The starting design is a 64-residue minibinder that rests its second and third helices against a strand and neighbouring loops of its target, a bacterial alanyl-transfer RNA synthetases family profile domain-containing protein.

Target sequence: MEEKKTPEAPVLNAHNKEEHRPSHTCEHIVNQTMIRLFGCGRSVSAHIERKKSKLDYRLDRRPTDEEVKRLEEAVNEVIARHLPVTTEYITQEEARGRFDLARLPEDASETVRVVHVGDYDECLCIGAHVENTAEIGTFRILSHDWDEERKVWRMRFKLV

Starting binder sequence: SEEDHRELDRIIARILEEKGLDLSPLSRREQYSLFMTYKRMGKLDKLYEAFRYHVRQWYEANGR

The predicted pose of the binder on its target:
């Protein structure tokens, strides 16, 4: 199953909920950090909320406690760089080979939206973000679980 | 360039006046990025439809 090209819209239900921009931008940092530390893909599922967010990753094995601590440290190191968060539109032709375009609808624009977290991460995304990682605060992993059968690691975090 | 920004300003004003499309959901940088991309492609005649599409996507993503 291919990853979504854009993160899911904010949680949509019968209630009005504001998208939590700091946590959404933090998700992009966590995704790139996971790629660099574990060689995995981006999250296969994400639920971003102000008080607690959840990210699921397909991994070959359960991360060790030391690896989880390193993830938390690495994400906060990136946040502390105060990177600009910018958006650009590029053509689908320019995006080919850099991003997976399989999920685009048939009537999509010839252009797609790319969100950059400095030079650290780039991702197709239509959601809202902060303008600088200085606005994110401190990343804290709250808990995590391992599903051995599915090979899925679920991590829960908040920003302080 | 400053000339490109002035051209964009004229385009945005014309789109609002003639089509009623408000581009405020897109930041200035986003508006400029789309403009320069379509200018680079030689497809400025398609720029209005691109603006309309991406504004719609913004509303869909942000609960509007």
């Amino acid at each position: 199953m291919e990853e979504k090209k854009t993160p899911e819209a904010p949680v949509l239900n019968a209630h009005n909920k504001e998208e939590h921009r700091p946590s959404h931008t933090c998700e992009h940092i966590v995704n790139q950090t996971m790629i660099r530390l574990f060689g995995c893909g981006r999250s296969v599922s994400a639920h971003i909320e102000r008080k607690k967010s959840k990210l699921d990753y397909r991994l070959d094995r359960r991360p060790t406690d030391e690896e989880v601590k390193r993830l938390e440290e690495a994400v906060n190191e990136v946040i502390a760089r105060h990177l600009p968060v910018t958006t650009e539109y590029i053509t689908q032709e320019e995006a080919r080979g850099r991003f997976d375009l399989a999920r685009l609808p048939e009537d999509a624009s010839e252009t797609v939206r790319v969100v950059h977290v400095g030079d650290y991460d780039e991702c197709l995304c239509i959601g809202a973000h902060v303008e600088n990682t200085a606005e994110i605060g401190t990343f804290r992993i709250l808990s995590h679980d391992w599903d051995e059968e599915r090979k899925v690691w679920r991590m829960r975090f908040k920003l302080v | 360039s400053e000339e490109d920004h002035r051209e964009l300003d004229r385009i945005i004003a014309r789109i609002l006046e003639e089509k009623g499309l408000d581009l405020s959901p897109l930041s200035r940088r986003e508006q400029y990025s789309l403009f320069m991309t379509y200018k680079r492609m030689g497809k400025l005649d398609k720029l209005y439809e691109a603006f309309r599409y991406h504004v719609r996507q913004w509303y869909e993503a942000n609960g509007r």

On binder helix 2, E30 and L34 pack against target Y89, while S33 and T37 hydrogen-bond to that residue's backbone. Y38 hydrogen-bonds to target S109 and T111, and M41 lies against target T91 and E110. On helix 3, Y53 covers target A108 and S109, H54 engages target Y89 and T111, and Q57 and A61 meet target I126. Salt bridges join binder E30, R40 and K43 to target R113, E94 and E110, respectively.

Binding is judged from predicted complexes, so structures and outcomes alike are computed rather than measured.

## Variant 1: L34M

Of the starting design and the L34M variant, the better predicted binder is the starting design. Leucine on helix 2 sits against target Y89 and T111, whereas the methionine variant cannot be placed reliably. Both side chains are hydrophobic, so leucine's branched shape may be what suits this spot.

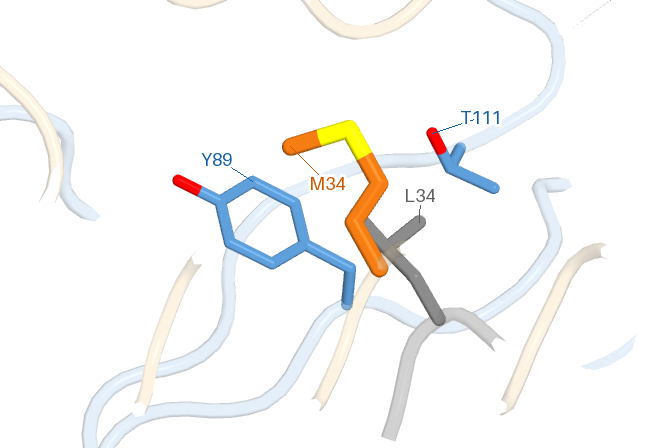
L34M beside target Y89 and T111, with the old side chain in gray, the new one in orange and target residues in blue. Throughout, dashed lines are the polar contacts of just the one model drawn; the text counts only contacts that most of the models share.

## Variant 2: Q57E

The Q57E mutation tightens the binder's predicted hold, and the variant becomes the current lead. Glutamate on helix 3 packs against target I126, as glutamine does, but the binder shifts and its H54 gains a hydrogen bond to target S109. The new charge forms no salt bridge with the target, so the benefit may be indirect.

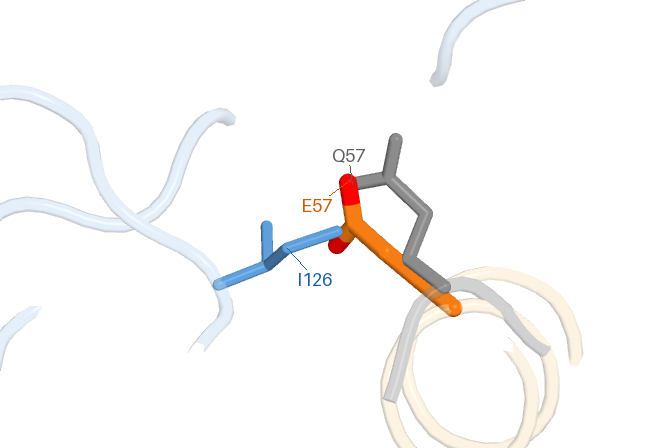
Q57E beside target I126.

## Variant 3: T37M

Between T37M and the current lead, a large predicted advantage goes to the lead. Methionine on helix 2 trades threonine's hydrogen bond to the target Y89 backbone for packing against target Y89, I90, T91 and T111. Binder Y53 and R56 gain contacts with target P105 and D107, but binder S33 and H54 lose hydrogen bonds, and M41 leaves target T91. The longer side chain probably unsettles its neighbours.

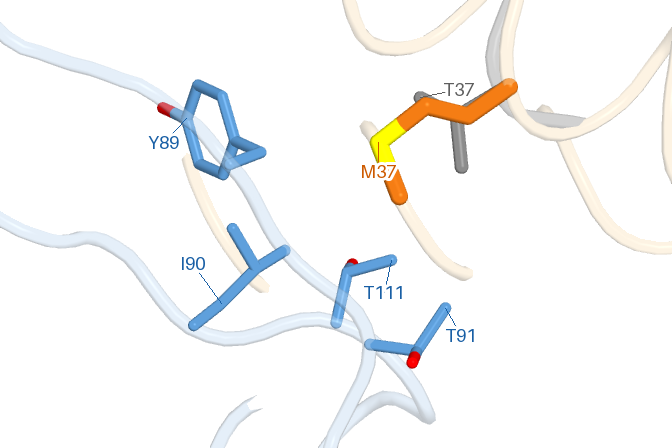
T37M near target Y89, I90, T91 and T111, with the old binder laid onto the new pose.

## Variant 4: H54Y

H54Y seems to hurt predicted binding severely. Histidine on helix 3 packs against target Y89 and S109 and hydrogen-bonds to S109 and T111, including the T111 backbone. Tyrosine gives no dependable model of the complex. Its larger ring presumably cannot reproduce the bonding geometry of histidine's nitrogens.

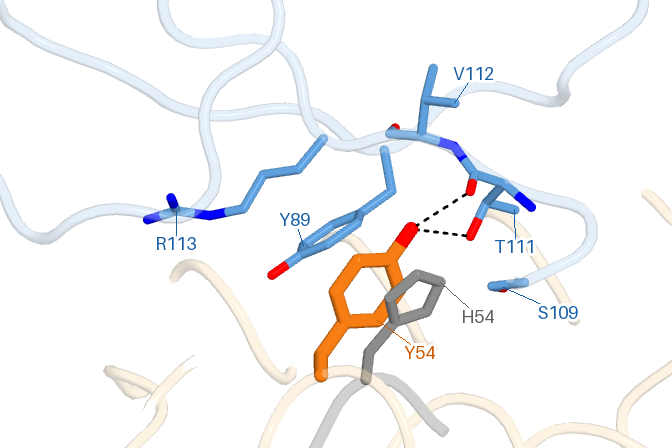
H54Y among target Y89, S109, T111, V112 and R113.

## Variant 5: Y53L

The Y53L variant is dropped, as it is predicted to bind worse. Tyrosine on helix 3 spans target loop residues A108 and S109, while leucine reaches only S109. A salt bridge appears between binder R56 and target D107, but apparently does not make up for the ring's broad surface.

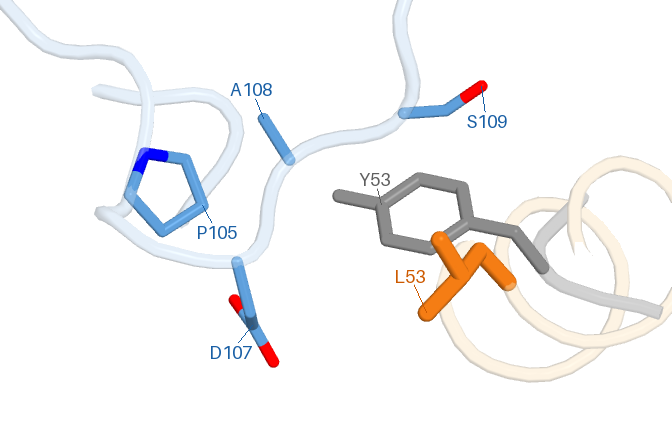
Y53L beside target P105, D107, A108 and S109.

## Variant 6: E30R

Swapped into the current lead, E30R greatly impairs predicted binding. Glutamate on helix 2 packs against target T87 and Y89, hydrogen-bonds to T87 and pairs with target R113. Arginine leaves the binder's placement uncertain, plausibly because it loses that pairing and brings two positive charges together.

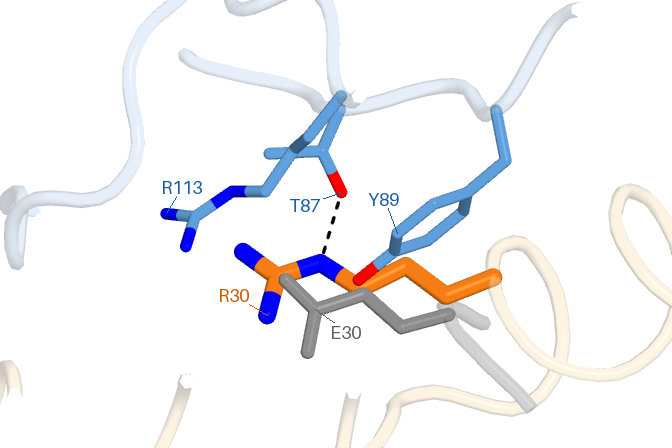
E30R near target T87, Y89 and R113.

## Variant 7: R56A

Of the current lead and R56A, the better predicted binder is the variant, which becomes the lead and retains Q57E. Neither arginine nor alanine at this helix 3 position contacts the target consistently. The binder shifts, and its H54 stops packing against target S109 while keeping the hydrogen bond. These contacts do not explain the gain.

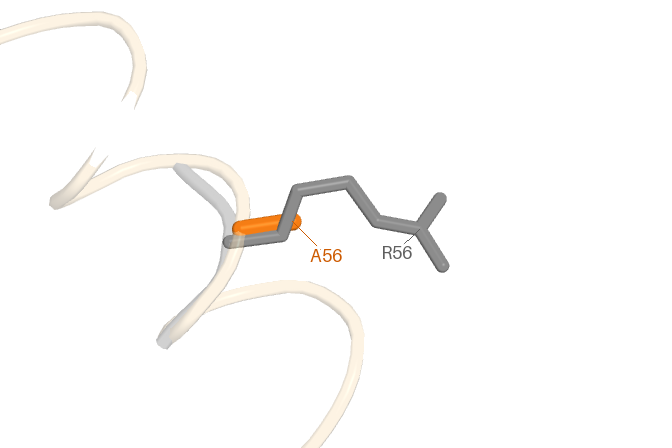
R56A, with no target residue close enough to be drawn.

## Variant 8: S33E

With S33E, the modelled hold on the target is much looser. Glutamate on helix 2 keeps the hydrogen bond to the target Y89 backbone and adds packing against target E88, and the binder moves. Placing one acidic side chain beside another may cost more than the added contact returns.

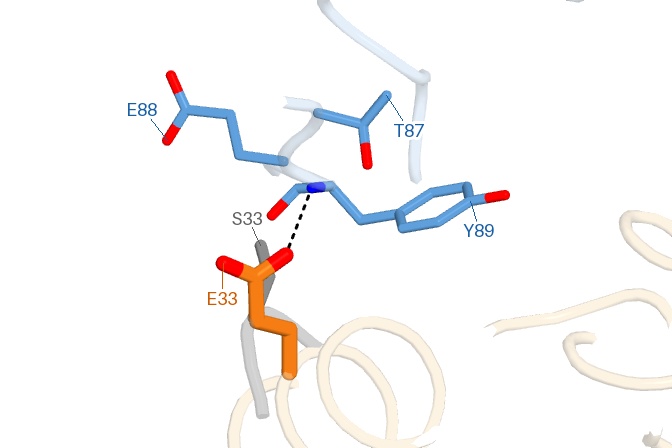
S33E beside target T87, E88 and Y89.

## Variant 9: E30T

Comparing E30T with the current lead gives the lead a wide advantage in predicted binding. Threonine still touches target Y89 but loses glutamate's contacts with target T87 and R113. Binder S33, T37 and H54 also lose hydrogen bonds, which suggests that glutamate's reach and charge help seat the wider interface.

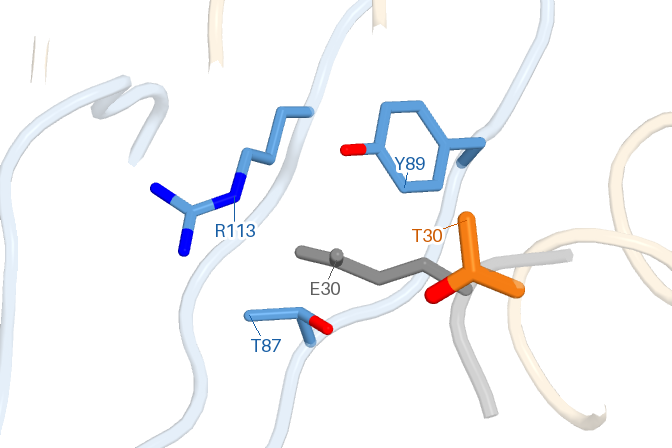
E30T near target T87, Y89 and R113.

## Variant 10: E60A

E60A seems not to matter for predicted binding, and the lead is unchanged. Neither side chain at this helix 3 position makes a lasting contact with the target, so trimming the glutamate removes no evident interaction.

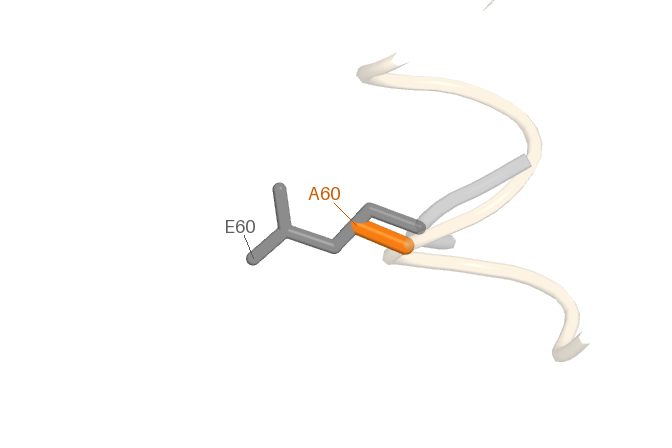
E60A, with no target residue near enough to show.

## Variant 11: T37Y

The T37Y variant is set aside, with far worse predicted binding. Threonine hydrogen-bonds to the target Y89 backbone, while tyrosine yields no trustworthy placement. As with methionine, the likely difficulty is too much bulk where helix 2 runs close to the target strand.

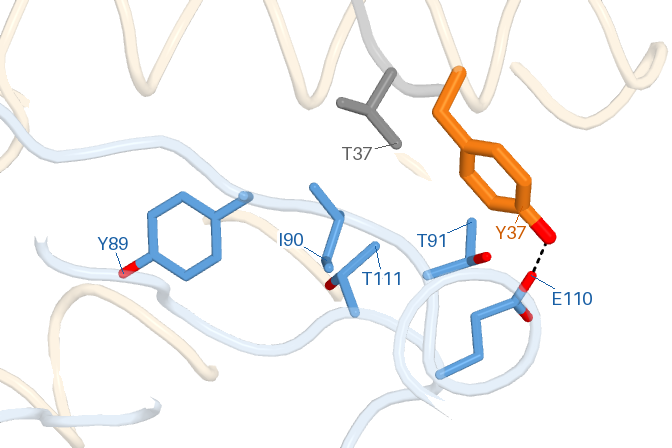
T37Y among target Y89, I90, T91, E110 and T111.

## Variant 12: T37D

Introduced into the current lead, T37D sharply weakens predicted binding. Aspartate is close to threonine in size, yet the complex becomes uncertain, so bulk is unlikely to be the only constraint. A carboxylate is costly to remove from water and cannot donate a hydrogen bond to the target Y89 backbone; either could contribute.

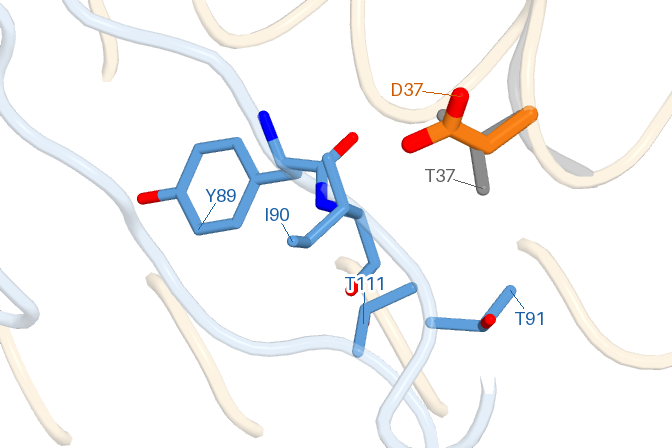
T37D near target Y89, I90, T91 and T111, with the variant laid onto the earlier design's pose.

## Variant 13: Y53L

Of the current lead, now carrying R56A, and its Y53L variant, the lead is by far the better predicted binder. Leucine again keeps target S109 and loses A108. This time binder position 56 has no arginine to pair with target D107, which may explain why the same mutation costs more.

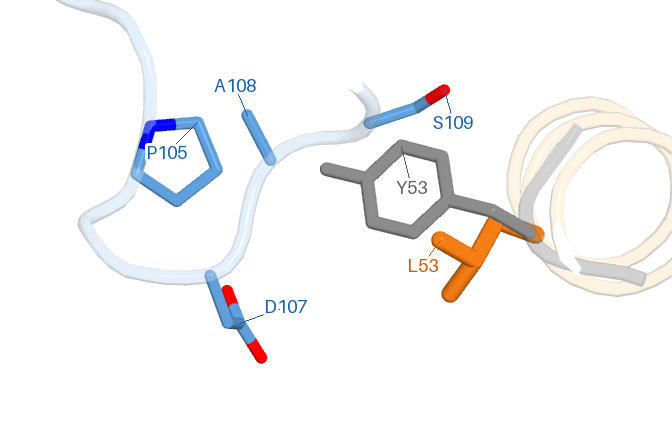
Y53L near target P105, D107, A108 and S109.

## Variant 14: G63Q

G63Q leaves the predicted hold neither tighter nor looser, and is not carried forward. Glycine in the binder's terminal loop has no persistent target contact, and glutamine only grazes target K17. So light a touch probably contributes little.

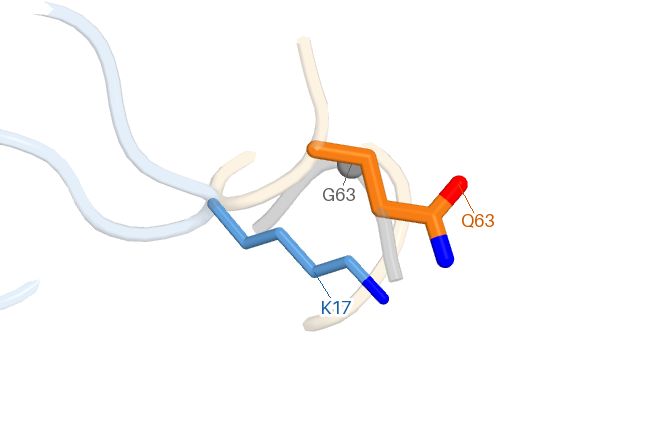
G63Q beside target K17.

## Variant 15: L34W

Against L34W, the current lead has a large advantage in predicted binding. Leucine fits against target Y89 and T111, but with tryptophan no convincing arrangement emerges. Together with the methionine result, this suggests a space that suits leucine's shape and has little room for a double ring.

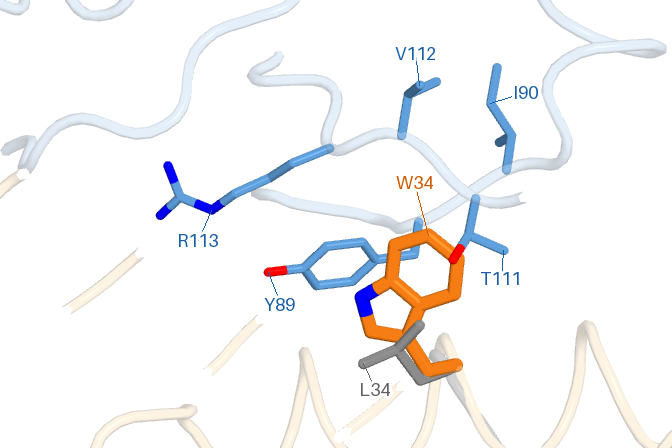
L34W among target Y89, I90, T111, V112 and R113, with the variant laid onto the earlier design's pose.

## Variant 16: T37V

T37V seems to help predicted binding, and joins Q57E and R56A in the current lead. Valine gives up the hydrogen bond to the target Y89 backbone and just brushes target Y89, T91 and T111. It has nearly threonine's shape, with a methyl replacing the hydroxyl. The bond is therefore dispensable in the model, and a small, branched, uncharged side chain appears to be what matters, consistent with the methionine, tyrosine and aspartate results.

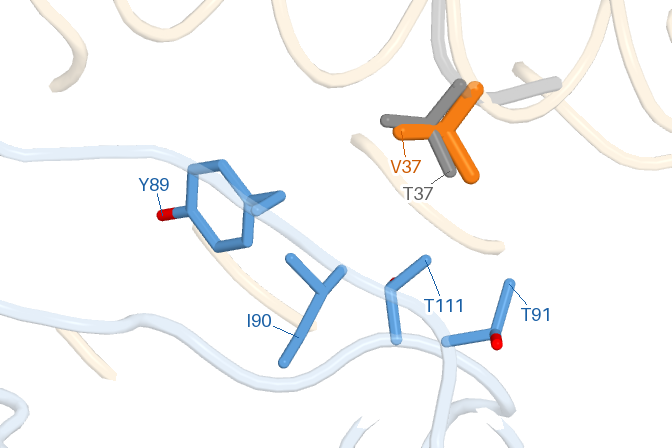
T37V beside target Y89, I90, T91 and T111.

## Variant 17: H54T

The H54T variant is discarded, since it is expected to bind far worse. Threonine keeps the packing against target Y89 but none of histidine's hydrogen bonds. Binder Y38 also loses its bonds to target S109 and T111, and Y53 leaves target A108. Histidine thus appears to help hold this target segment against the neighbouring binder residues.

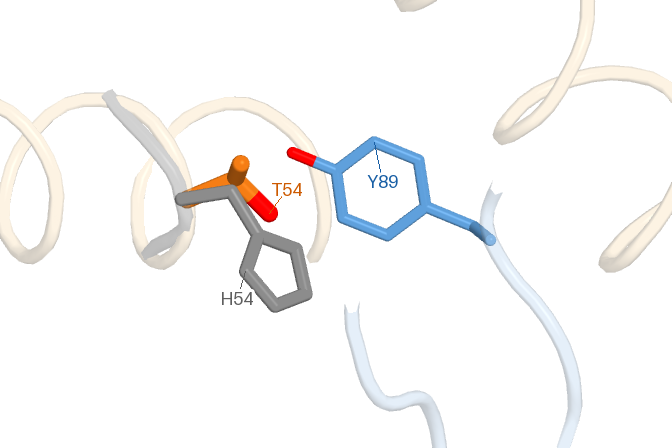
H54T beside target Y89, with the old binder laid onto the new pose.

## Variant 18: E30F

Placed in the current lead, E30F strongly impairs predicted binding and leaves no reliable pose. Phenylalanine offers packing surface, but can neither pair with target R113 as glutamate does nor replace its hydrogen bond to target T87. As with arginine and threonine, loss of the carboxylate is a likely cause.

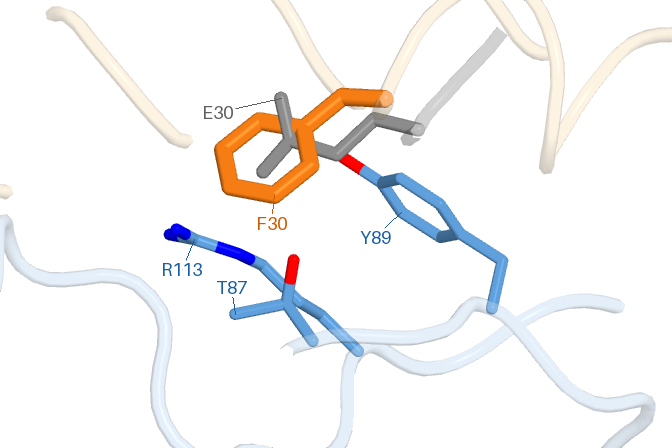
E30F near target T87, Y89 and R113.

## Variant 19: L26A

Of the current lead and L26A, the lead is much the better predicted binder. Leucine, in a binder loop, only skims target Y89, and alanine makes no stable contact. Binder V37 now packs against Y89, but binder E30 loses its packing and hydrogen bond with target T87. Leucine may therefore help position helix 2, despite its slight direct contact.

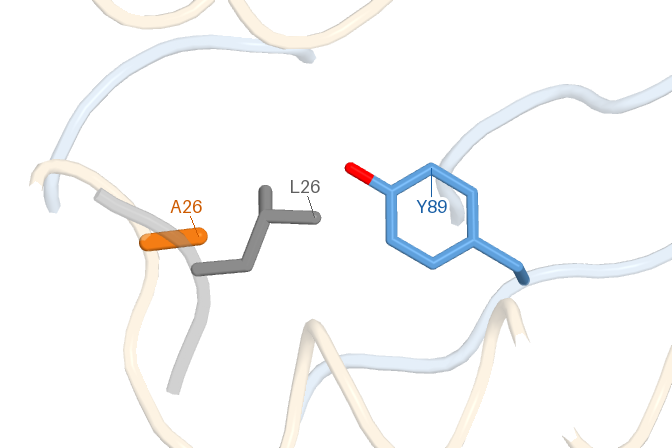
L26A beside target Y89.

## The final design

The best design overall is Q57E/R56A/T37V. It is predicted to bind far better than the starting design, and its interface is modelled with confidence.

Final binder sequence: SEEDHRELDRIIARILEEKGLDLSPLSRREQYSLFMVYKRMGKLDKLYEAFRYHVAEWYEANGR

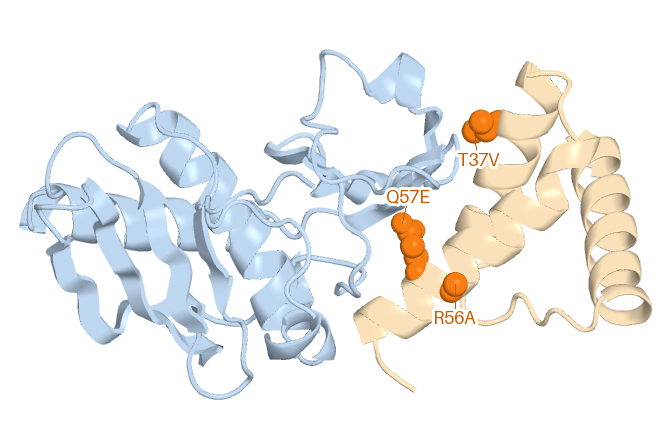
The whole final complex, with the target in pale blue, the binder in pale orange and the side chains that differ from the start as orange spheres.

## What the target wants from a binder

The predictions favor a binder that grips the target strand around Y89 together with the target segment from A108 to R113. On helix 2, this calls for glutamate at position 30 to reach target T87 and R113, leucine at 34, a small residue such as serine at 33, and a compact, uncharged one at 37, where valine does best of those tried. On helix 3, it calls for histidine at 54 to bond with target S109 and T111, and a broad tyrosine ring at 53. Leucine at loop position 26 appears to support the arrangement.

Glutamate at binder position 57 and alanine at 56 are also favored, although their direct contacts do not show why, while the mutations tried at 60 and 63 make little difference. Binder Y38, R40, M41, K43 and A61 contact the target in the final model, but their preferences are untested.

The predictions argue against removing the carboxylate at binder position 30, placing an acid at 33 or 37, putting longer or bulkier side chains at 34 or 37, trading away the histidine at 54, or shrinking the residues at 26 and 53.